The target is a cell wall assembly protein.

Target sequence: MENLLNDISEKAIKSKDFNFTPEQIKNNWLGNIPASEKQISEAENKLNIRFPADYKEFLRITNGFSAPNDVEPSFENIENIDYLKNVDEFILEAYSLVELENAIIVGGISEEQYFLLLPPKAKNEKWKYWKFANWMAGEQPFENLKEYFEDVLEFVNKKVTE

Starting binder sequence: MSEEEIERAKEIVAELGEMVGEMLRGLRGEDDMDRKKLKRLRYMEYYVERLAEQIDDEEFRRMAEELMEELKRAIDVLEEKLARQ

This is the structural model for those sequences.
């Protein structure tokens, strides 16, 4: 995971197709300081749910991650995540998707692209990982966060070689 | 992908086509929303391209190709408009 985020950061900044802060450019890094175990557990207690292991691994690398381009969401600091229904009360009315009822927004608050963690509805189901624009009816599913960030790196690399 | 997932992708592409048409009709005025529209059109282009990589269905391929042509035209119009500001 960490090498993947470092590669994304390096290539996004080098492309110069998007605006980054002087600090991000200087450090060649789109992430933040890691979340503490206390911050993670406090967020789990606040939302009364255990986060999936790969999202907690991501948080132990970086507490948030800035969008590398204009098609990706920025990942939130753990203190700011919430159930989607508490952040965007109209989205459940706009779309008849059962999956959104208990979705946790972990990226894109105040942006146009969300990243959602969808809790399993039954014991034999897995967490779902959705990129979801708040202005169109269309989800982009991923198996896990590694698959998502691999897709991001692939797109950033494709853009560089064009 | 399942038949149900393919049918949903077709529904989404049809809705995106309607949105592009509405965006084009709205380009007559001076509107600070033009950069937001351009960002959305580029996202639609990205989204349709990713679906086309996953879906092997002839009807979907035709719908996606038609939408991609519309998106390219709409993006060119907006980029030209913004370049004059």
């Amino acid at each position: 995971m960490e090498n993947l985020l470092n590669d994304i950061s390096e290539k996004a900044i080098k492309s110069k197709d998007f605006n980054f802060t002087p600090e991000q450019i200087k450090n060649n890094w789109l992430g933040n300081i890691p979340a503490s175990e206390k911050q993670i557990s406090e967020a789990e207690n606040k939302l009364n749910i255990r986060f999936p292991a790969d999202y907690k691994e991501f948080l132990r690398i970086t507490n948030g991650f800035s969008a590398p381009n204009d098609v990706e969401p920025s990942f939130e600091n753990i203190e700011n995540i919430d159930y989607l229904k508490n952040v965007d009360e109209f989205i459940l009315e706009a779309y008849s998707l059962v999956e959104l009822e208990n979705a946790i927004i972990v990226g894109g608050i105040s942006e146009e692209q969300y990243f959602l963690l969808l809790p399993p509805k039954a014991k034999n189901e897995k967490w779902k990982y959705w990129k979801f624009a708040n202005w169109m009816a269309g989800e982009q599913p991923f198996e896990n966060l590694k698959e998502y960030f691999e897709d991001v790196l692939e797109f950033v690399n494709k853009k560089v070689t064009e | 992908m399942s038949e149900e997932e393919i049918e949903r992708a077709k529904e989404i592409v049809a809705e995106l086509g309607e949105m592009v048409g509405e965006m084009l009709r709205g380009l007559r005025g001076e509107d600070d929303m033009d950069r937001k529209k351009l960002k959305r059109l580029r996202y639609m282009e990205y989204y349709v391209e990713r679906l086309a990589e996953q879906i092997d269905d002839e009807e979907f391929r035709r719908m996606a190709e038609e939408l991609m042509e519309e998106l390219k035209r709409a993006i060119d119009v907006l980029e030209e408009k913004l370049a004059r500001q």

Every structure and every effect on binding described here comes from computation, and none from an experiment.

What happens when Y46K puts a lysine on the binder's second helix?

Result: The mutation is predicted to be advantageous. The tyrosine lies against target V71 and F155 and hydrogen-bonds to K131, Q140 and D151. Lysine keeps the F155 contact and forms salt bridges with target E72 and D151, which probably outweigh its closeness to the positive K131. Binder R42 also gains a salt bridge to target D70. This variant becomes the parent.

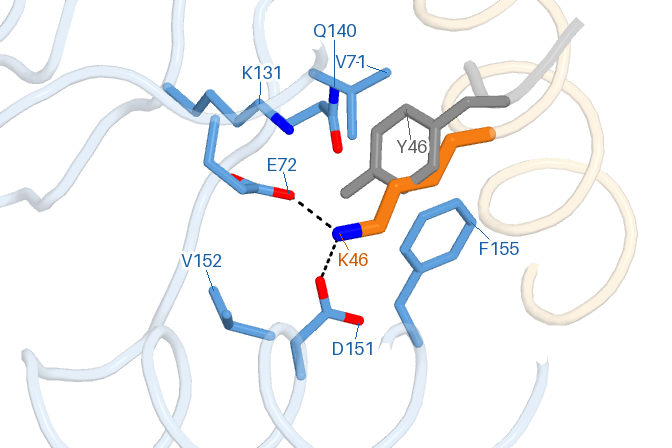
Y46K near target E72, K131, D151 and F155, with the old side chain gray, the new one orange and target residues blue. The close-ups each come from a single predicted structure, whose polar contacts are dashed; only those that persist from model to model count as bonds in the text.

How does the parent respond to R8N in the first helix and M44V in the second?

Result: This variant is less likely to bind, by the model. R8 pairs with target E139 and hydrogen-bonds to the A137 backbone, whereas the short, neutral asparagine finds no lasting partner. Valine still meets target W135, as methionine does. Losing the arginine is the likelier cause, though the mutations are not tested apart.

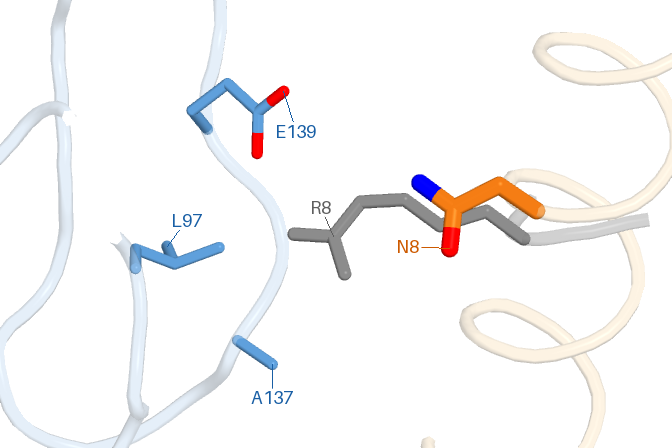
R8N beside target L97, A137 and E139.

What does L16F do in the first helix?

Result: It is predicted to diminish binding sharply. Leucine and phenylalanine both rest against target M136, but elsewhere binder Y43 loses its hydrogen bond to the target A133 backbone, and binder E49 its salt bridge to K158. The rigid ring may be too bulky here, disturbing its neighbors. The parent keeps leucine.

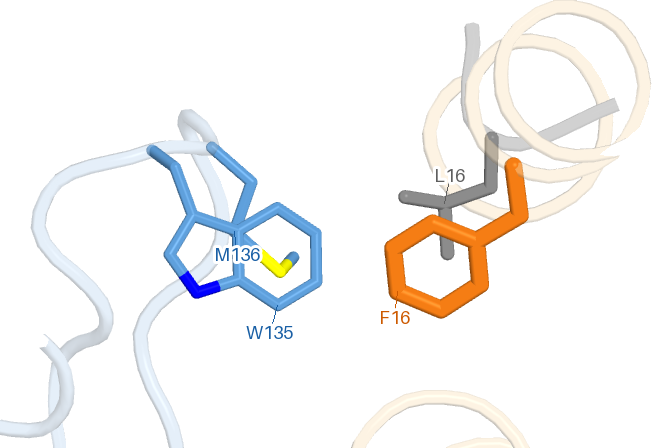
L16F beside target W135 and M136.

Now take Y43A with E49M, both in the second helix. What follows?

Result: The pair is computed to be unfavorable. Y43 nestles among target V71, Q113, K131, A133, W135 and M136, hydrogen-bonding to Q140 and the A133 backbone. Alanine only grazes the edge of this pocket. At binder position 49, methionine trades the salt bridge with target K158 for contact with F155. The emptied pocket probably matters more, but either mutation could contribute.

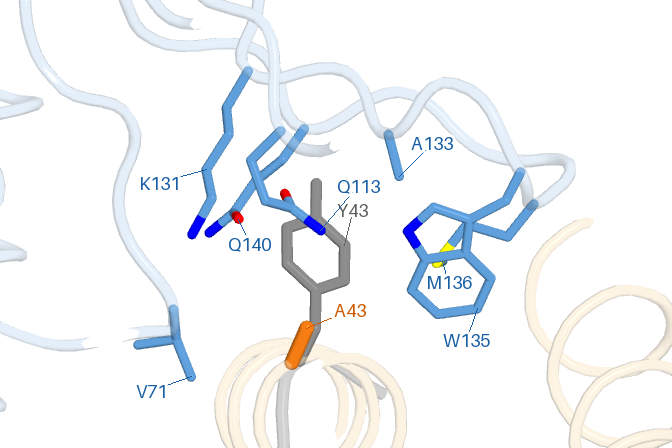
Y43A among target V71, Q113, K131, A133, W135, M136 and Q140.

What about R28E in the first helix together with D57E in a loop?

Result: This variant is more likely to bind, by the model. Neither position holds a steady contact with the target before or after, and binder E49 even loses its bridge to target K158, so the contacts do not explain the gain. Both mutations are carried into the new parent.

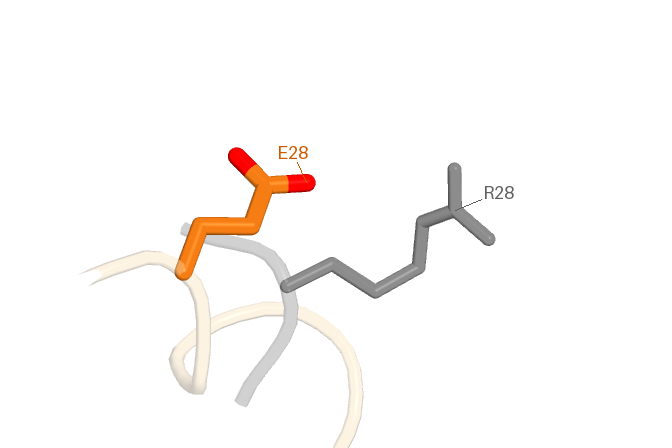
R28E, with no target residue close enough to draw.

Does it matter if K39R exchanges one positive side chain for another?

Result: The exchange is predicted to be damaging. K39 leans against target D70, while arginine forms a salt bridge there and also reaches V71 and F155. However, the binder settles in a different position, losing the links from its R8, K36 and R42 to target A137, E112 and D70, respectively. The local gain seems to cost more elsewhere, and K39 stays.

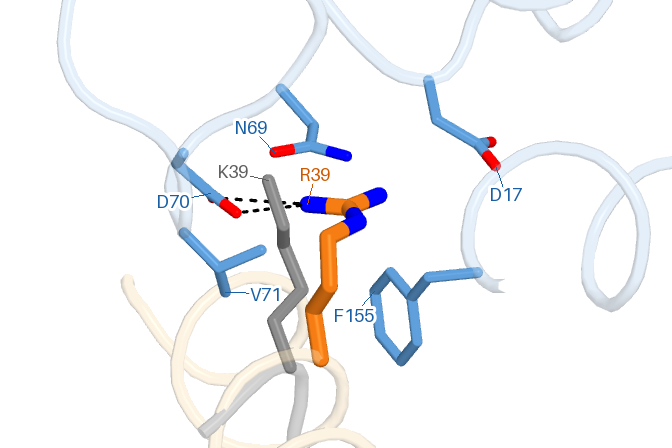
K39R near target D70, V71 and F155, with the old binder laid onto the new pose.

How does the binder fare with Y43E?

Result: The mutation is computed to be strongly unfavorable. Glutamate hydrogen-bonds to target Q113 and W135, but gives up the tyrosine's contacts with K131, A133, M136 and Q140. It also brings a negative charge close to target E112. As a lone mutation, it points to the tyrosine's importance, probably as a large neutral ring that fills the pocket.

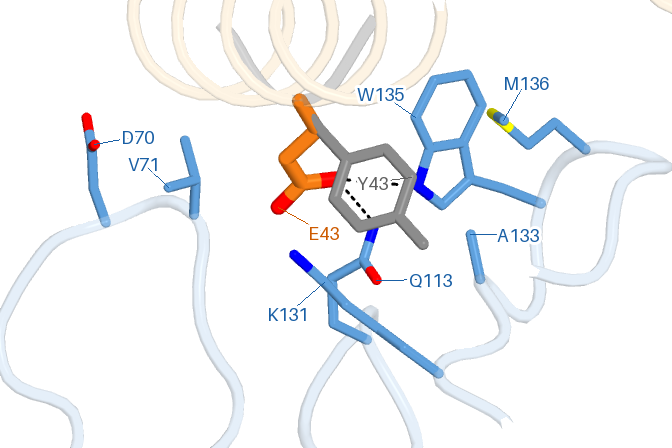
Y43E among target V71, Q113, K131, A133, W135 and M136.

What comes of combining E30L, in a loop, with K46R?

Result: Together they are predicted to diminish binding. Binder position 30 has no regular target partner as either residue. Arginine at 46 keeps target D151 and F155, adds V71 and a hydrogen bond to the D151 backbone, and swaps the E72 salt bridge for one with E154. These contacts give no clear reason for the decline, and the parent stands.

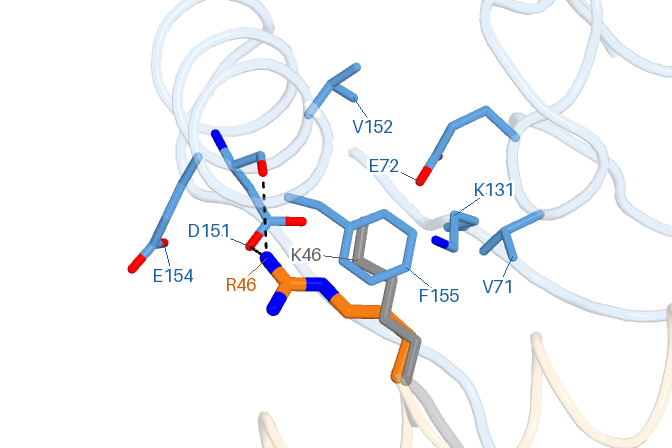
K46R among target V71, E72, D151, E154 and F155.

Suppose the second helix takes Y43L and R50K. What then?

Result: The variant is far less likely to bind, by the model. Leucine touches target V71, Q113 and W135, but cannot make the tyrosine's hydrogen bonds and misses K131, A133 and M136. Lysine at binder position 50 retains the salt bridge to target D151 while losing the arginine's contact with F142. Charge and hydrophobicity alone appear insufficient, though the blame cannot be divided.

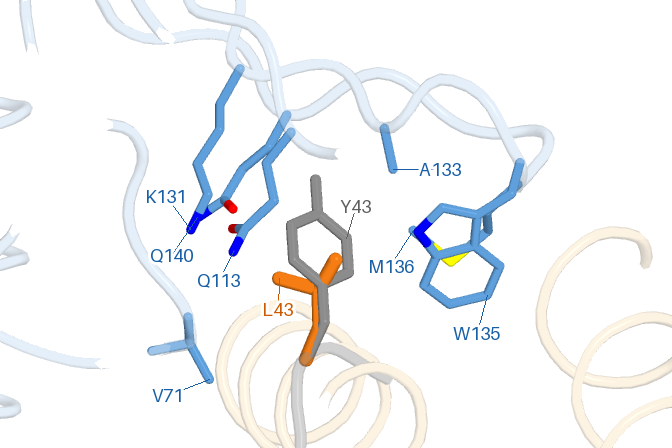
Y43L among target V71, Q113, K131, A133, W135 and M136.

How do I12L and L16I, in the first helix, compare with the parent?

Result: They are predicted to be tolerated, with little change either way. L12 keeps the isoleucine's contact with target G138 and adds A137, and I16 meets M136 just as leucine does. This target loop seems to accept either aliphatic shape. With no gain, neither mutation is kept.

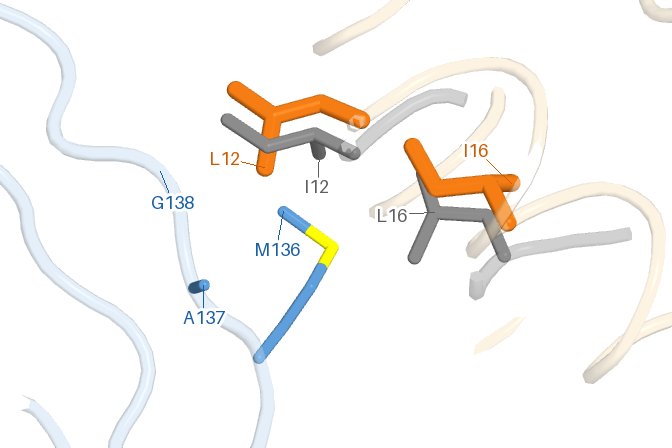
I12L and L16I beside target M136, A137 and G138.

What if K46R is paired with the loop mutation I55T?

Result: The pair is computed to be about neutral. Arginine again bridges target D151 and E154 in place of the lysine's E72 and D151, here also coming near the positive K158. Binder position 55 makes no lasting target contact in either form. Arginine can evidently serve at 46, hinting that E30L contributed to the earlier decline. The parent is unchanged.

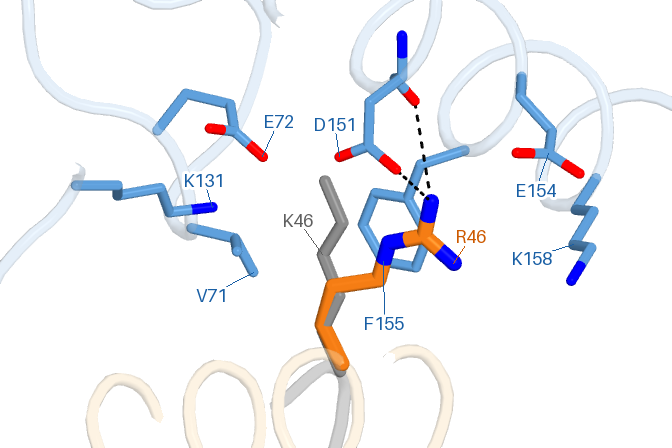
K46R near target E72, D151, E154, F155 and K158.

And when K46R comes with M19Q in the first helix?

Result: Predicted binding stays about level. M19 rests on target W135, whereas the more polar glutamine only brushes W135 and M136. R46 once more pairs with target D151 and E154. The methionine contact looks dispensable, unless the arginine is making up for it. Neither mutation is carried forward.

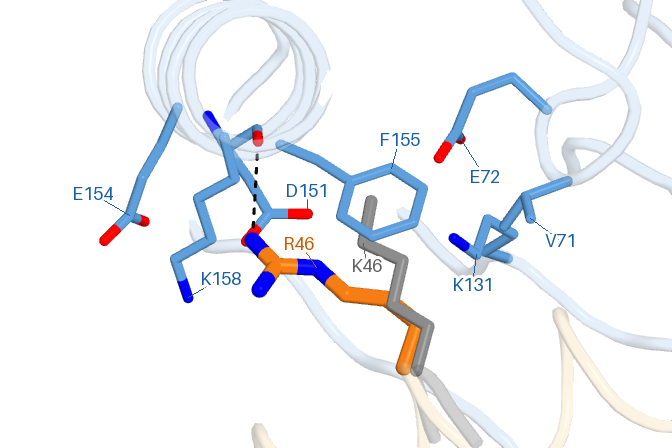
K46R among target V71, E72, D151, E154, F155 and K158.

What is the effect of K39H with R50F?

Result: The combination is predicted to be severely damaging. In the parent, K39 touches target D70, and R50 lies against F142 while pairing with D151. The model cannot place this variant on the target with confidence, so its contacts are unknown. Removing positive charges that face acidic residues is a plausible cause.

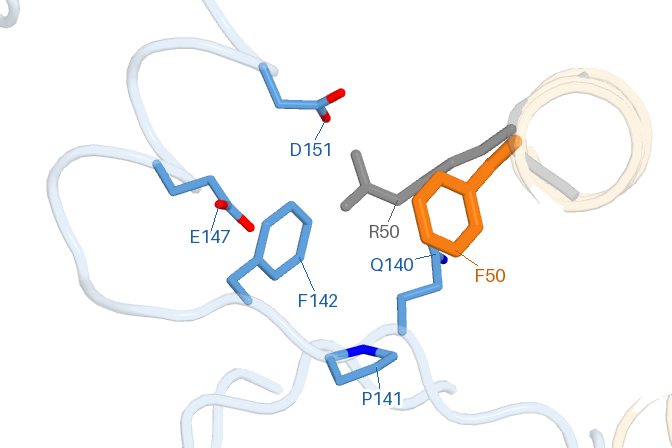
R50F near target F142, E147 and D151, with the variant laid onto the earlier design's pose.

How does L16M play out in the first helix?

Result: It is predicted to be tolerated. Methionine takes over the leucine's contact with target M136. Leucine, isoleucine and methionine all fit here while phenylalanine fares badly, suggesting room for a medium hydrophobic side chain but not a rigid ring. The parent retains L16.

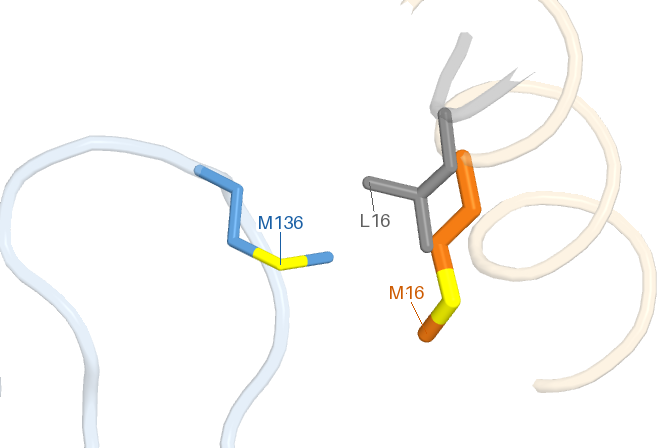
L16M beside target M136.

What happens with the neighboring mutations Y43R and M44L?

Result: They are computed to be highly unfavorable. Arginine at binder position 43 keeps only target Q113 from the tyrosine's pocket and loses the hydrogen bonds. L44 preserves the methionine's contact with target W135 and adds M136. The lost tyrosine is the probable cause, since every variant lacking it falls behind.

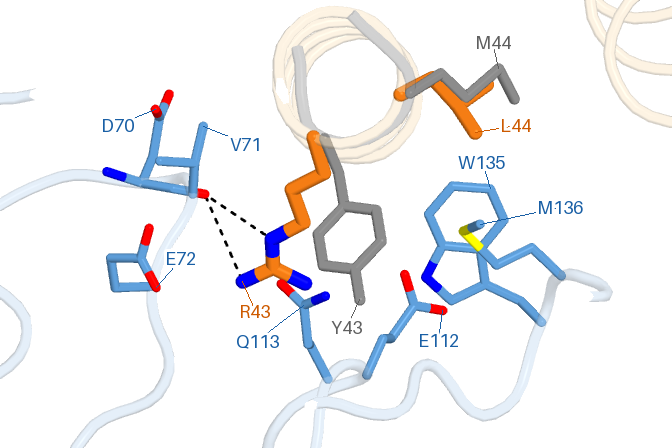
Y43R and M44L near target V71, Q113, W135 and M136.

Where does I12F together with K39R leave the design?

Result: It is much less likely to bind, by the model. The ring at binder position 12 lies against target M136 and A137 instead of G138. R39 reaches target D70, V71 and F155, and the binder moves as it does with K39R alone, shedding the same R8, K36 and R42 links. The steeper decline suggests that F12 adds a penalty of its own.

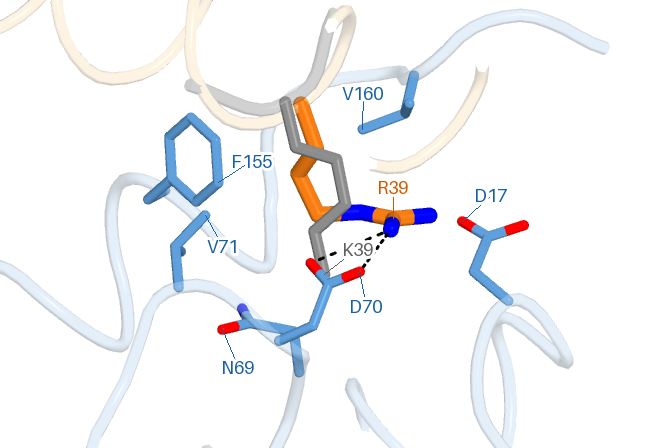
K39R near target D70, V71 and F155, with the old binder laid onto the new pose.

What does R42I do in the second helix?

Result: The mutation is predicted to diminish binding. Isoleucine exchanges the arginine's salt bridge to target D70 for contact with F155. The binder repositions, and its K36 and K39 come away from target E112 and D70. The R42 bridge probably helps hold the helix in place, and it stays in the parent.

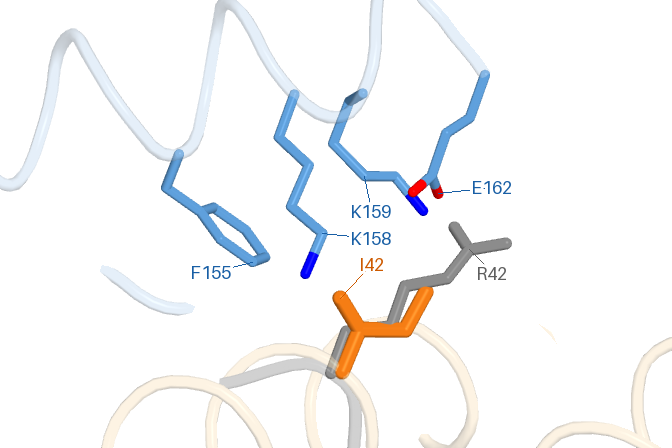
R42I near target F155, K158 and K159, with the old binder laid onto the new pose.

What about G29E in the first helix with L41A in the second?

Result: The pair is predicted to boost binding. Neither position engages the target steadily, before or after. Binder E49 regains its salt bridge to target K158, but that bridge also appears in poorer variants, so the contacts leave the gain unexplained. Replacing glycine might steady the helix, though neither mutation is tested alone. Both are kept.

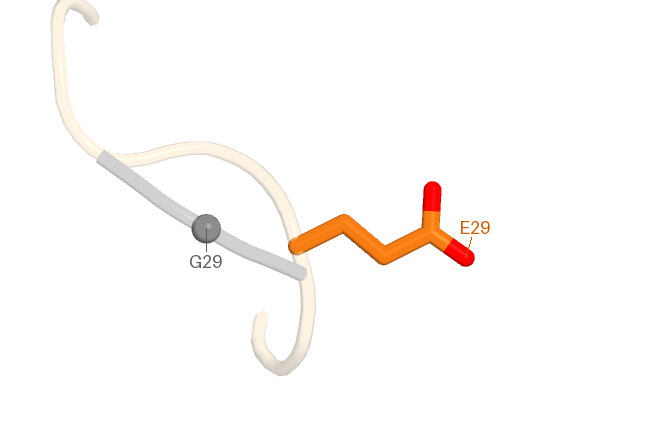
G29E, with no target residue close enough to draw.

This last variant is the best overall. It carries R28E, G29E, L41A, Y46K and D57E, and with a confidently modelled interface it is predicted to bind far better than the starting design.

Final binder sequence: MSEEEIERAKEIVAELGEMVGEMLRGLEEEDDMDRKKLKRARYMEKYVERLAEQIDEEEFRRMAEELMEELKRAIDVLEEKLARQ

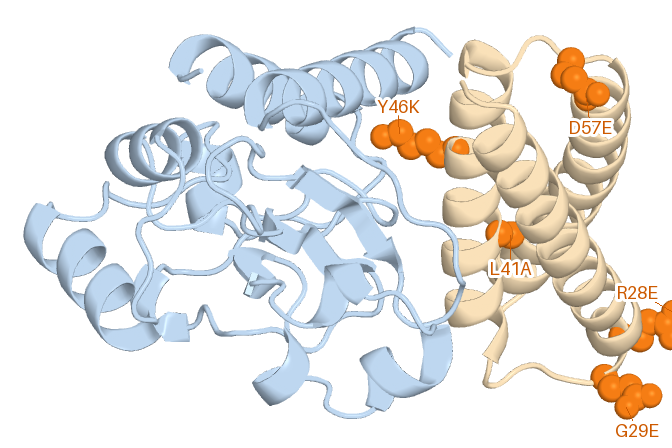
The final complex, with the target pale blue, the binder pale orange and side chains that differ from the start as orange spheres.

So what does this target want from a binder? The predictions favor a tyrosine at binder position 43, filling the pocket around target Q113, K131, A133, W135 and M136. Around it they favor positive side chains facing the target's acids: R8 at E139, K36 and R40 at E112, K39 and R42 at D70, lysine or arginine at 46 near D151, and R50 at E147 and D151. The roles of K36 and R40 rest on modelled contacts alone, as does that of binder Y47 against target M136, G138 and Q140. Medium hydrophobic side chains suit binder positions 12, 16 and 44 along the target's W135 to G138 loop.

The predictions argue against replacing Y43, removing those positive charges, or putting phenylalanine at 12 or 16. They also disfavor arginine at 39 and isoleucine at 42, each of which reaches target F155 but displaces the binder. Positions outside the contact surface can improve predicted binding too, for reasons the contacts do not reveal.